Shaping a minibinder for a Flavobacteriaceae lumazine-binding protein

A lone tryptophan sits among isoleucines, phenylalanines and valines on the strands of this site. The target is a lumazine-binding protein from Flavobacteriaceae, possibly a single domain of it, and the binder has 70 residues. Every structure here is a model, and every effect on binding is a prediction made by evaluating those models.

Target sequence: MFKKSFKVNGQEDIDDFMLMIDATYHKYSDLTRKDFFAKNSEKIFKTNNSDKLEFEIKNQSLNKIKNLYFTNIFKVDIQILNIDFDLSIIKIKHNFFNQKGELCAILSCNIHWYVKVMTY

Starting binder: NESEIVKKQQLMLEVETEKGTIYVLYIRVIKEDGEPTEIILVLTDDDDIDDELIKELVEKALEEAKEELN

This is the structural model for those sequences.
């Protein structure tokens, strides 16, 4: 399972009660997803180097289950739920775990892929 | 800008393993000018998949593309 470990940082990651804010869940999901696709880019096989595969986030949904606080260490994973091939959408789930391995949040997102054609 | 694309052709192999599912996406874009673009994307949430298996699945996707798309 692809996972990354993080630590809840400073003022930008938390609210007045020292809780992770919604924007922080999106931030660390984005970081995890970027690393996942960077790793999987090494497995992309092309016959034309000028064109490339692009990814765009369409929808996101956050479900919080347990609080994450300032200075907590947490892990974010990535799972492929489904690929809608006709719509060119990859459905992805990120689970957030605390130091005890307890599930604290789920962030789901839809990623649309398309080929960007390079022109002169 | 996308007017240069004449046709898109896609197929997917879905392979179940004991460690998870491997998706092999084949994408072919036919343009007005130039050679077609072929992209194979291998997606899996299991990070210890054998490179030899990946090569085998890529070859299988290419062969199926020859049969299914032409």
């Amino acid at each position: 399972m692809f996972k990354k470990s993080f630590k809840v940082n400073g003022q930008e990651d938390i609210d007045d009660f020292m809780l992770m804010i919604d924007a922080t869940y999106h931030k660390y999901s984005d970081l995890t997803r970027k690393d996942f696709f960077a790793k999987n880019s090494e497995k992309i096989f092309k016959t034309n180097n000028s064109d490339k595969l692009e990814f765009e986030i369409k929808n996101q949904s956050l479900n919080k289950i347990k609080n994450l606080y300032f200075t907590n260490i947490f892990k974010v994973d990535i799972q492929i739920l489904n690929i809608d091939f006709d719509l060119s959408i990859i459905k992805i789930k990120h689970n957030f775990f605390n130091q005890k391995g307890e599930l604290c949040a789920i962030l789901s997102c839809n990623i649309h892929w398309y080929v960007k054609v390079m022109t002169y | 800008n996308e007017s240069e694309i004449v046709k898109k052709q896609q197929l997917m192999l879905e392979v179940e393993t004991e460690k998870g599912t491997i998706y092999v996406l084949y994408i072919r874009v036919i343009k007005e000018d130039g050679e077609p673009t072929e992209i194979i994307l291998v997606l899996t949430d299991d990070d210890d998949i054998d490179d030899e298996l990946i090569k085998e699945l890529v070859e299988k996707a290419l062969e199926e593309a020859k049969e299914e798309l032409n």

Substitutions are always in the binder. Each mutant is compared with its parent, the best design up to that point.

What follows from L to H at position 41 and V to R at position 42, both in the third strand? Predicted affinity falls sharply. In the parent, L41 rests against target I44, L53 and F55, and V42 against target K43. The mutant cannot be placed reliably. Histidine brings polarity to an oily patch, and arginine puts positive charge beside a lysine, so either could be responsible.

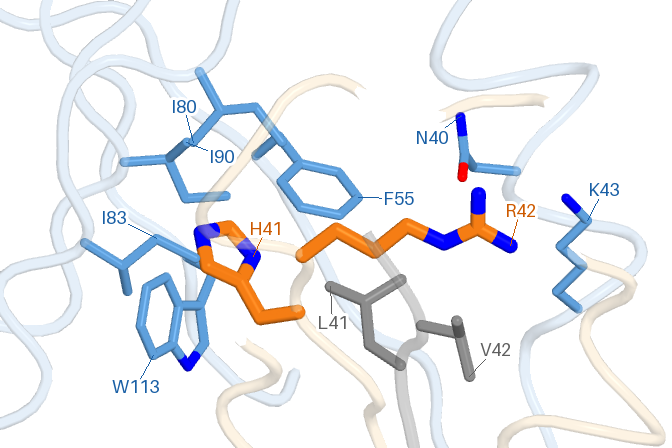
L to H at position 41 and V to R at position 42, overlaid on the parent's pose near target K43 and F55, with old side chains gray, new ones orange and target residues blue. In every panel, a dashed line is a polar contact in that particular model; the discussion ignores those that don't recur across predictions.

How does the binder fare with Q to L at position 10, V to R at position 42 and I to L at position 54? The set is predicted to destabilize the complex greatly, and no dependable pose emerges. Leucine cannot make the side-chain hydrogen bonds that Q10, in the first strand, offers target S88 and the F85 backbone. The other two positions both contact target K43. Arginine at 42 is again suspect, though never tested alone.

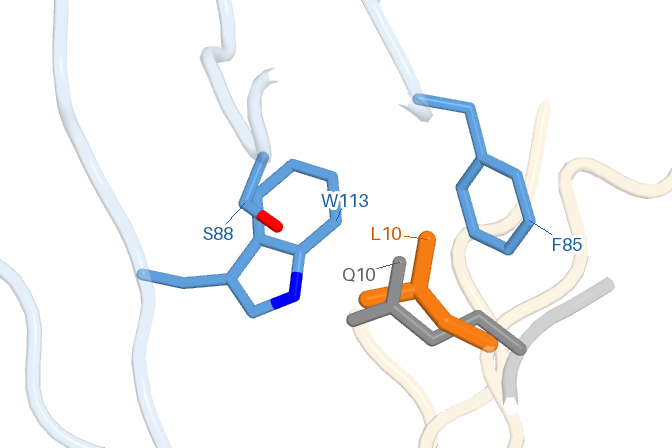
Q to L at position 10, overlaid on the parent's pose near target F85, S88 and W113.

What about Q to S at position 10, Y to E at position 23 and T to I at position 37? Predicted affinity drops steeply, and the binder's placement is uncertain. Serine may be too short for the bonds of Q10. Glutamate replaces a second-strand ring lying against target I80 and I83 with a charge, and isoleucine lacks the hydroxyl that T37 can offer target D51.

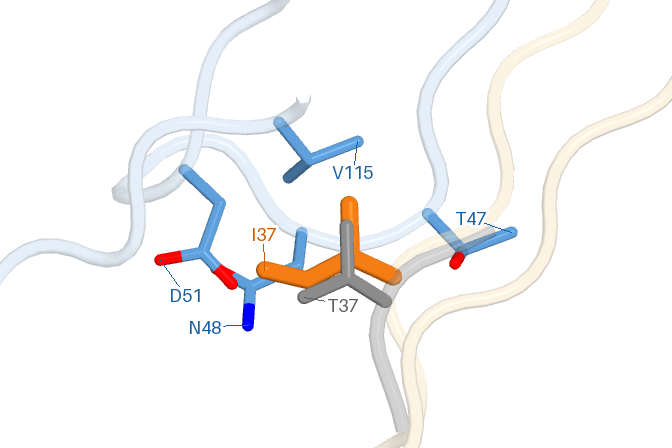
T to I at position 37, overlaid on the parent's pose near target N48 and D51.

What comes of M to Y at position 12, I to D at position 40 and D to I at position 45? Together they are predicted to destabilize the complex severely. The parent's M12 meets target I83 and F85, I40 pairs its backbone with target F45, and the loop residue D45 hydrogen-bonds to the backbones of target F2 and I80. With no trustworthy new pose, plausible causes include aspartate's poor fit in strands and the lost polar side chain at 45.

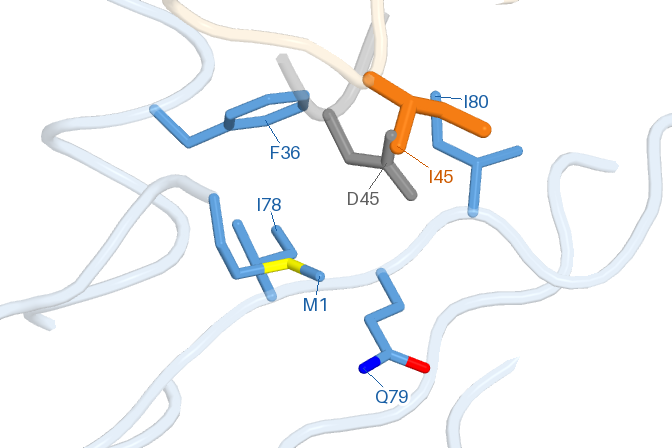
D to I at position 45, overlaid on the parent's pose near target Q79 and I80.

What happens with S to N at position 3 and L to A at position 41? Predicted affinity rises. Position 3 has no lasting target contact in either form. Alanine only grazes target K43, I44 and L53, but binder V42 gains a backbone hydrogen bond to target K43, and binder I27 shifts from target W113 to V115. A smaller nonpolar side chain may let the strands pair more closely. This mutant becomes the parent.

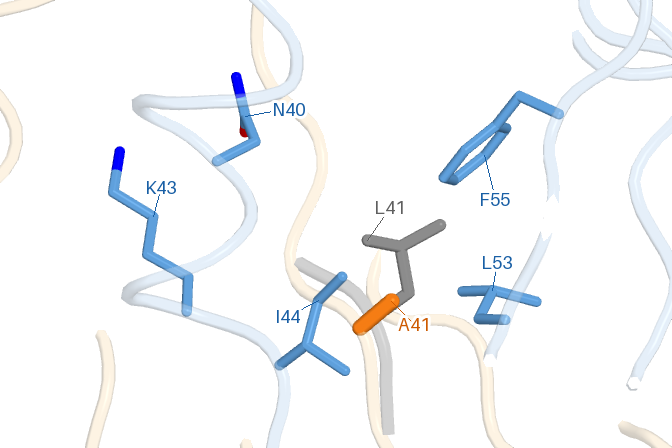
L to A at position 41, with target K43, I44, L53 and F55.

What is the effect of M to F at position 12, Y to R at position 23 and I to R at position 40? A large fall in affinity is predicted, with no credible pose. Positions 12 and 23 cover the hydrophobic patch around target I83, where a stiffer ring or a charge may fit badly. Arginine at 40 adds another charge where the binder pairs with target F45.

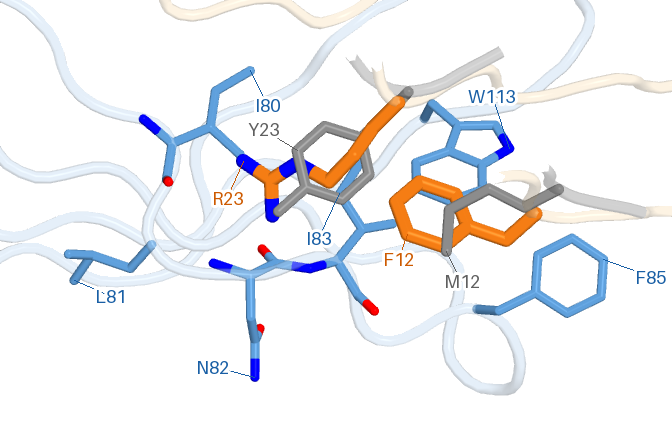
Y to R at position 23 and M to F at position 12, overlaid on the parent's pose near target I80, I83 and F85.

Where do Q to I at position 10 and E to N at position 38 lead? The pair is predicted to destabilize the complex. Isoleucine still touches target F85 and W113 but gives up the hydrogen bonds of Q10 to both and to target S88. N38 bonds to target T47 and N48, yet loses the backbone pairing with T47. Either loss could explain the result.

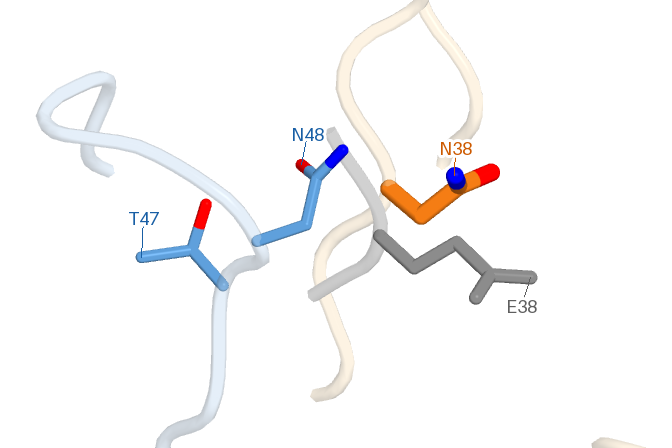
E to N at position 38, with target T47 and N48.

How do L to S at position 11, I to Y at position 39 and D to E at position 46 turn out? Predicted affinity falls a long way. Positions 11 and 46 make at most faint contact before or after. Tyrosine at 39 keeps target L53 and V115 but trades K46 for K52, and binder V42 loses its backbone bond to target K43. The bulky ring may be prying the paired strands apart.

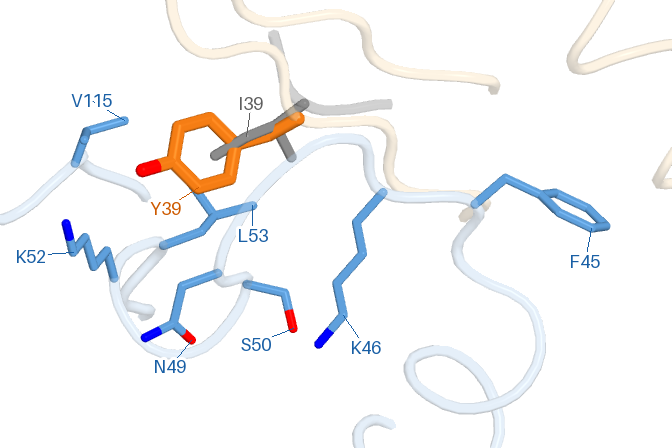
I to Y at position 39, with target K46, K52, L53 and V115.

What results from K to Q at position 31, E to A at position 38 and I to L at position 40? The combination is predicted to destabilize the complex strongly, leaving the pose unresolved. Glutamine cannot keep the salt bridge from K31, in the second strand, to target D51. Positions 38 and 40 pair with target T47 and F45 through the backbone, so those substitutions could act indirectly, through strand shape.

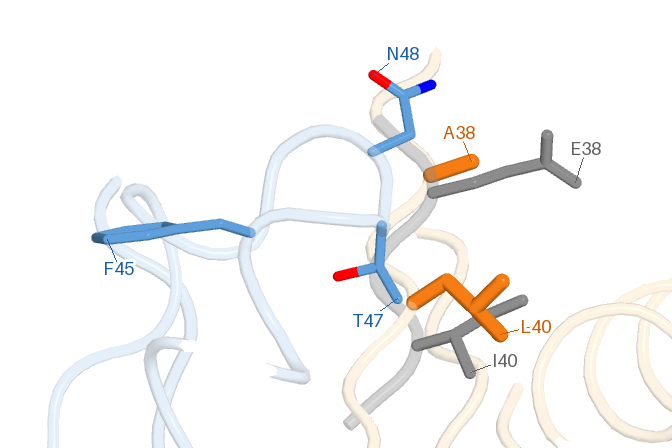
I to L at position 40 and E to A at position 38, with target F45, T47 and N48.

And I to L at position 40 with L to I at position 43? Predicted affinity is essentially unchanged, and the parent is kept. L40 preserves the backbone bond to target F45, while the contact at position 43 moves from target N40 to I90. Similar hydrophobic side chains seem tolerated here, making L40 a less likely cause of the previous result.

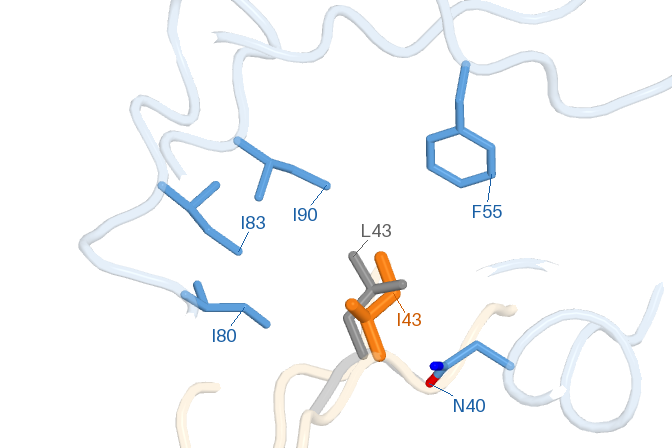
L to I at position 43, with target N40 and I90.

What do Q to T at position 10, Y to F at position 23 and D to S at position 47 do? Affinity is predicted to fall. Phenylalanine keeps the contacts with target I80 and I83, and loop position 47 stays peripheral, near target M1. Threonine only brushes target F85 and W113 and makes none of glutamine's hydrogen bonds, which is the likeliest explanation.

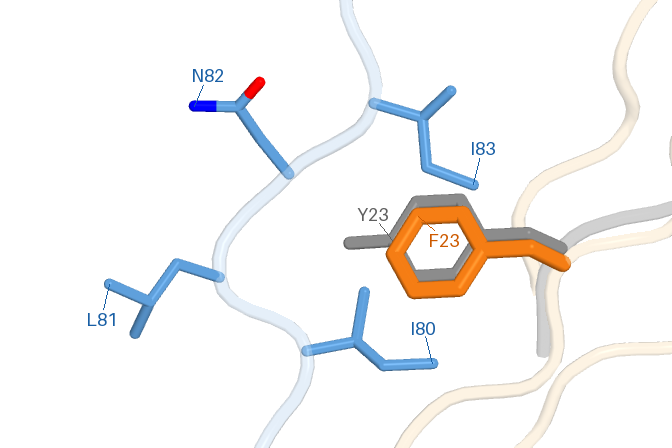
Y to F at position 23, with target I80 and I83.

How about K to Y at position 31, D to Y at position 47 and V to I at position 58? These are predicted to destabilize the complex substantially, and the model gives no reliable arrangement. Tyrosine removes the charge facing target D51, and another ring replaces a small acid near target M1, F2 and K39. Isoleucine enlarges a helix residue lying against target F45. Their effects cannot be separated.

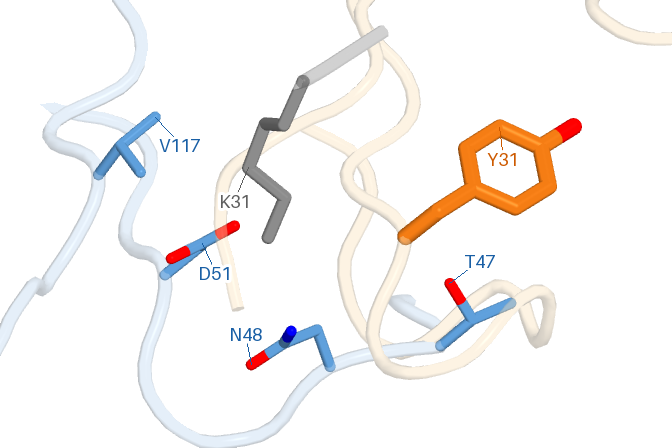
K to Y at position 31, overlaid on the parent's pose near target D51 and V117.

What follows from E to P at position 4, K to I at position 31 and P to K at position 36? Predicted affinity declines. Position 4 stays clear of the target, and position 36 shifts its light contact from target T47 to N48. I31 loses both target D51 and V117, while binder E38 and I40 lose their backbone pairing. The salt bridge, or the proline just before the third strand, may have held that strand in place.

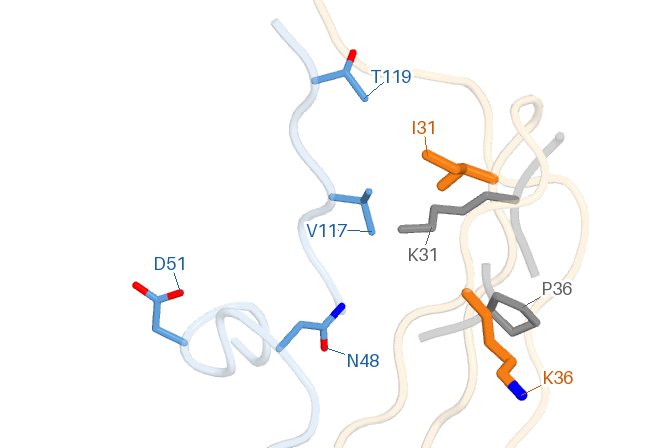
K to I at position 31 and P to K at position 36, with target N48, D51 and V117.

What happens with I to T at position 30, L to R at position 62 and E to L at position 64? The trio is predicted to stabilize the complex. None of these positions, one in the second strand and two in the helix, contacts the target steadily before or after. Binder I49 gains target K43, while binder T37 and L43 lose packing against target D51 and N40, respectively. The contacts do not explain the gain. This mutant becomes the parent.

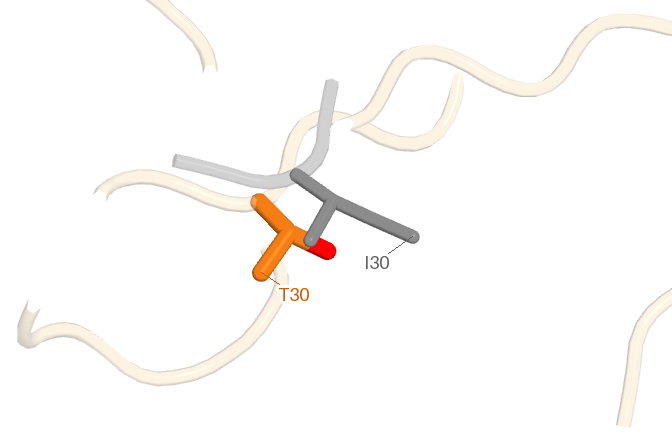
I to T at position 30, with no target residue close enough to draw.

What comes of A to S at position 41 and D to E at position 47? Predicted affinity falls steeply, and no convincing pose remains. Serine is small but brings a hydroxyl near target I44 and L53, where it may lack a bonding partner. Glutamate lengthens a side chain that only skims target M1 and F2, and it could also contribute.

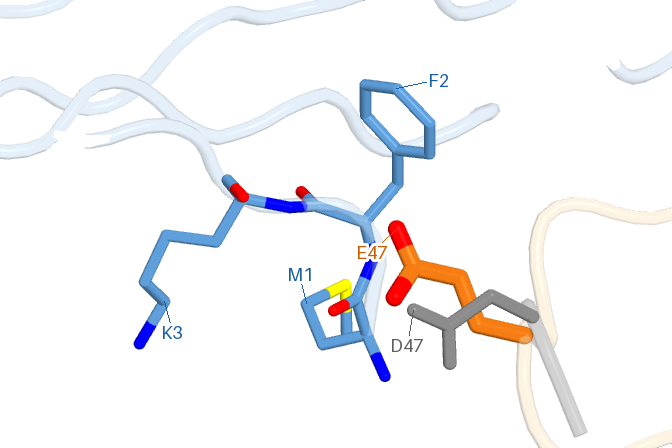
D to E at position 47, overlaid on the parent's pose near target M1, F2 and K3.

How does the binder fare with Y to M at position 23, I to L at position 39 and L to Y at position 43? The set is predicted to destabilize the complex greatly, and the placement is doubtful. Methionine removes the ring beside target I80 and I83. Leucine changes the branching against target L53 and V115, and tyrosine may crowd the space near target N40 and I90. Hydrophobic character alone appears insufficient.

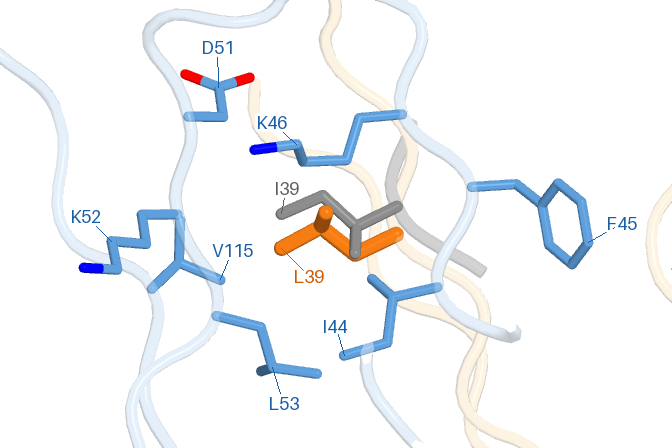
I to L at position 39, overlaid on the parent's pose near target K46, L53 and V115.

What is the effect of L to G at position 11, K to H at position 31 and T to S at position 44? Predicted affinity rises. H31 replaces the salt bridge to target D51 with a hydrogen bond and lets go of target V117. G11 and S44 touch the target only lightly, like their predecessors. Binder Q10 regains its bond to the target F85 backbone and settles against W113, and binder T37 gains a bond to target N48. These polar contacts may outweigh some lost packing, though no single substitution can be credited. All three are kept.

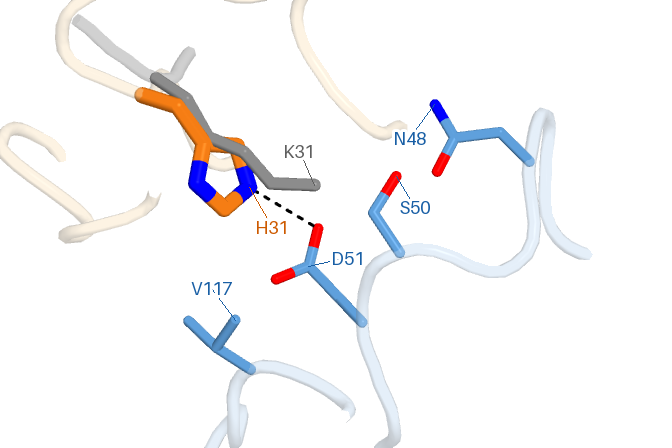
K to H at position 31, with target N48, D51 and V117.

That mutant is the best design overall, with a confidently modelled interface and predicted affinity far above the start. It carries N3, G11, T30, H31, A41, S44, R62 and L64.

Final binder: NENEIVKKQQGMLEVETEKGTIYVLYIRVTHEDGEPTEIIAVLSDDDDIDDELIKELVEKARELAKEELN

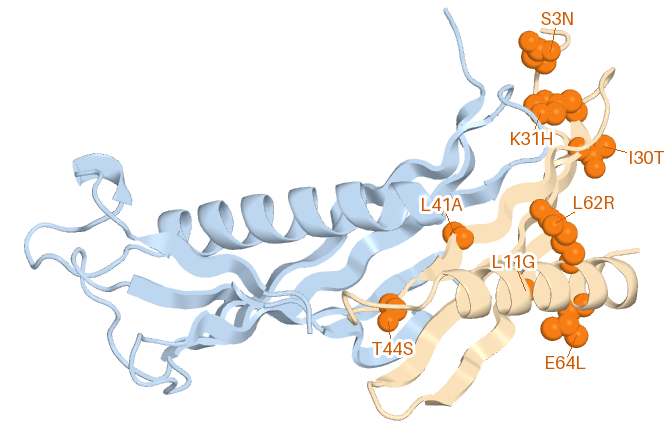
The final complex, with the target pale blue, the binder pale orange and side chains that differ from the start as orange spheres.

The predictions favor a binder whose third strand pairs through positions 38, 40 and 42 with the backbone of target T47, F45 and K43. Along it, they favor isoleucine at 39 against target L53 and V115, a small nonpolar residue at 41, and leucine or isoleucine at 40 and 43. Methionine at 12 and an aromatic ring at 23 cover the patch around target I83, while binder I54 and V58 lie against target F45.

The favored polar contacts are glutamine at 10 for target F85, S88 and W113, histidine or lysine at 31 and threonine at 37 for target D51, and aspartate at 45 by the target F2 and I80 backbones. The predictions argue against replacing Q10, placing charges at 23, 40 or 42, adding bulk at 39 or 43, and making 41 polar. Because every mutant combines substitutions, these preferences remain inferences.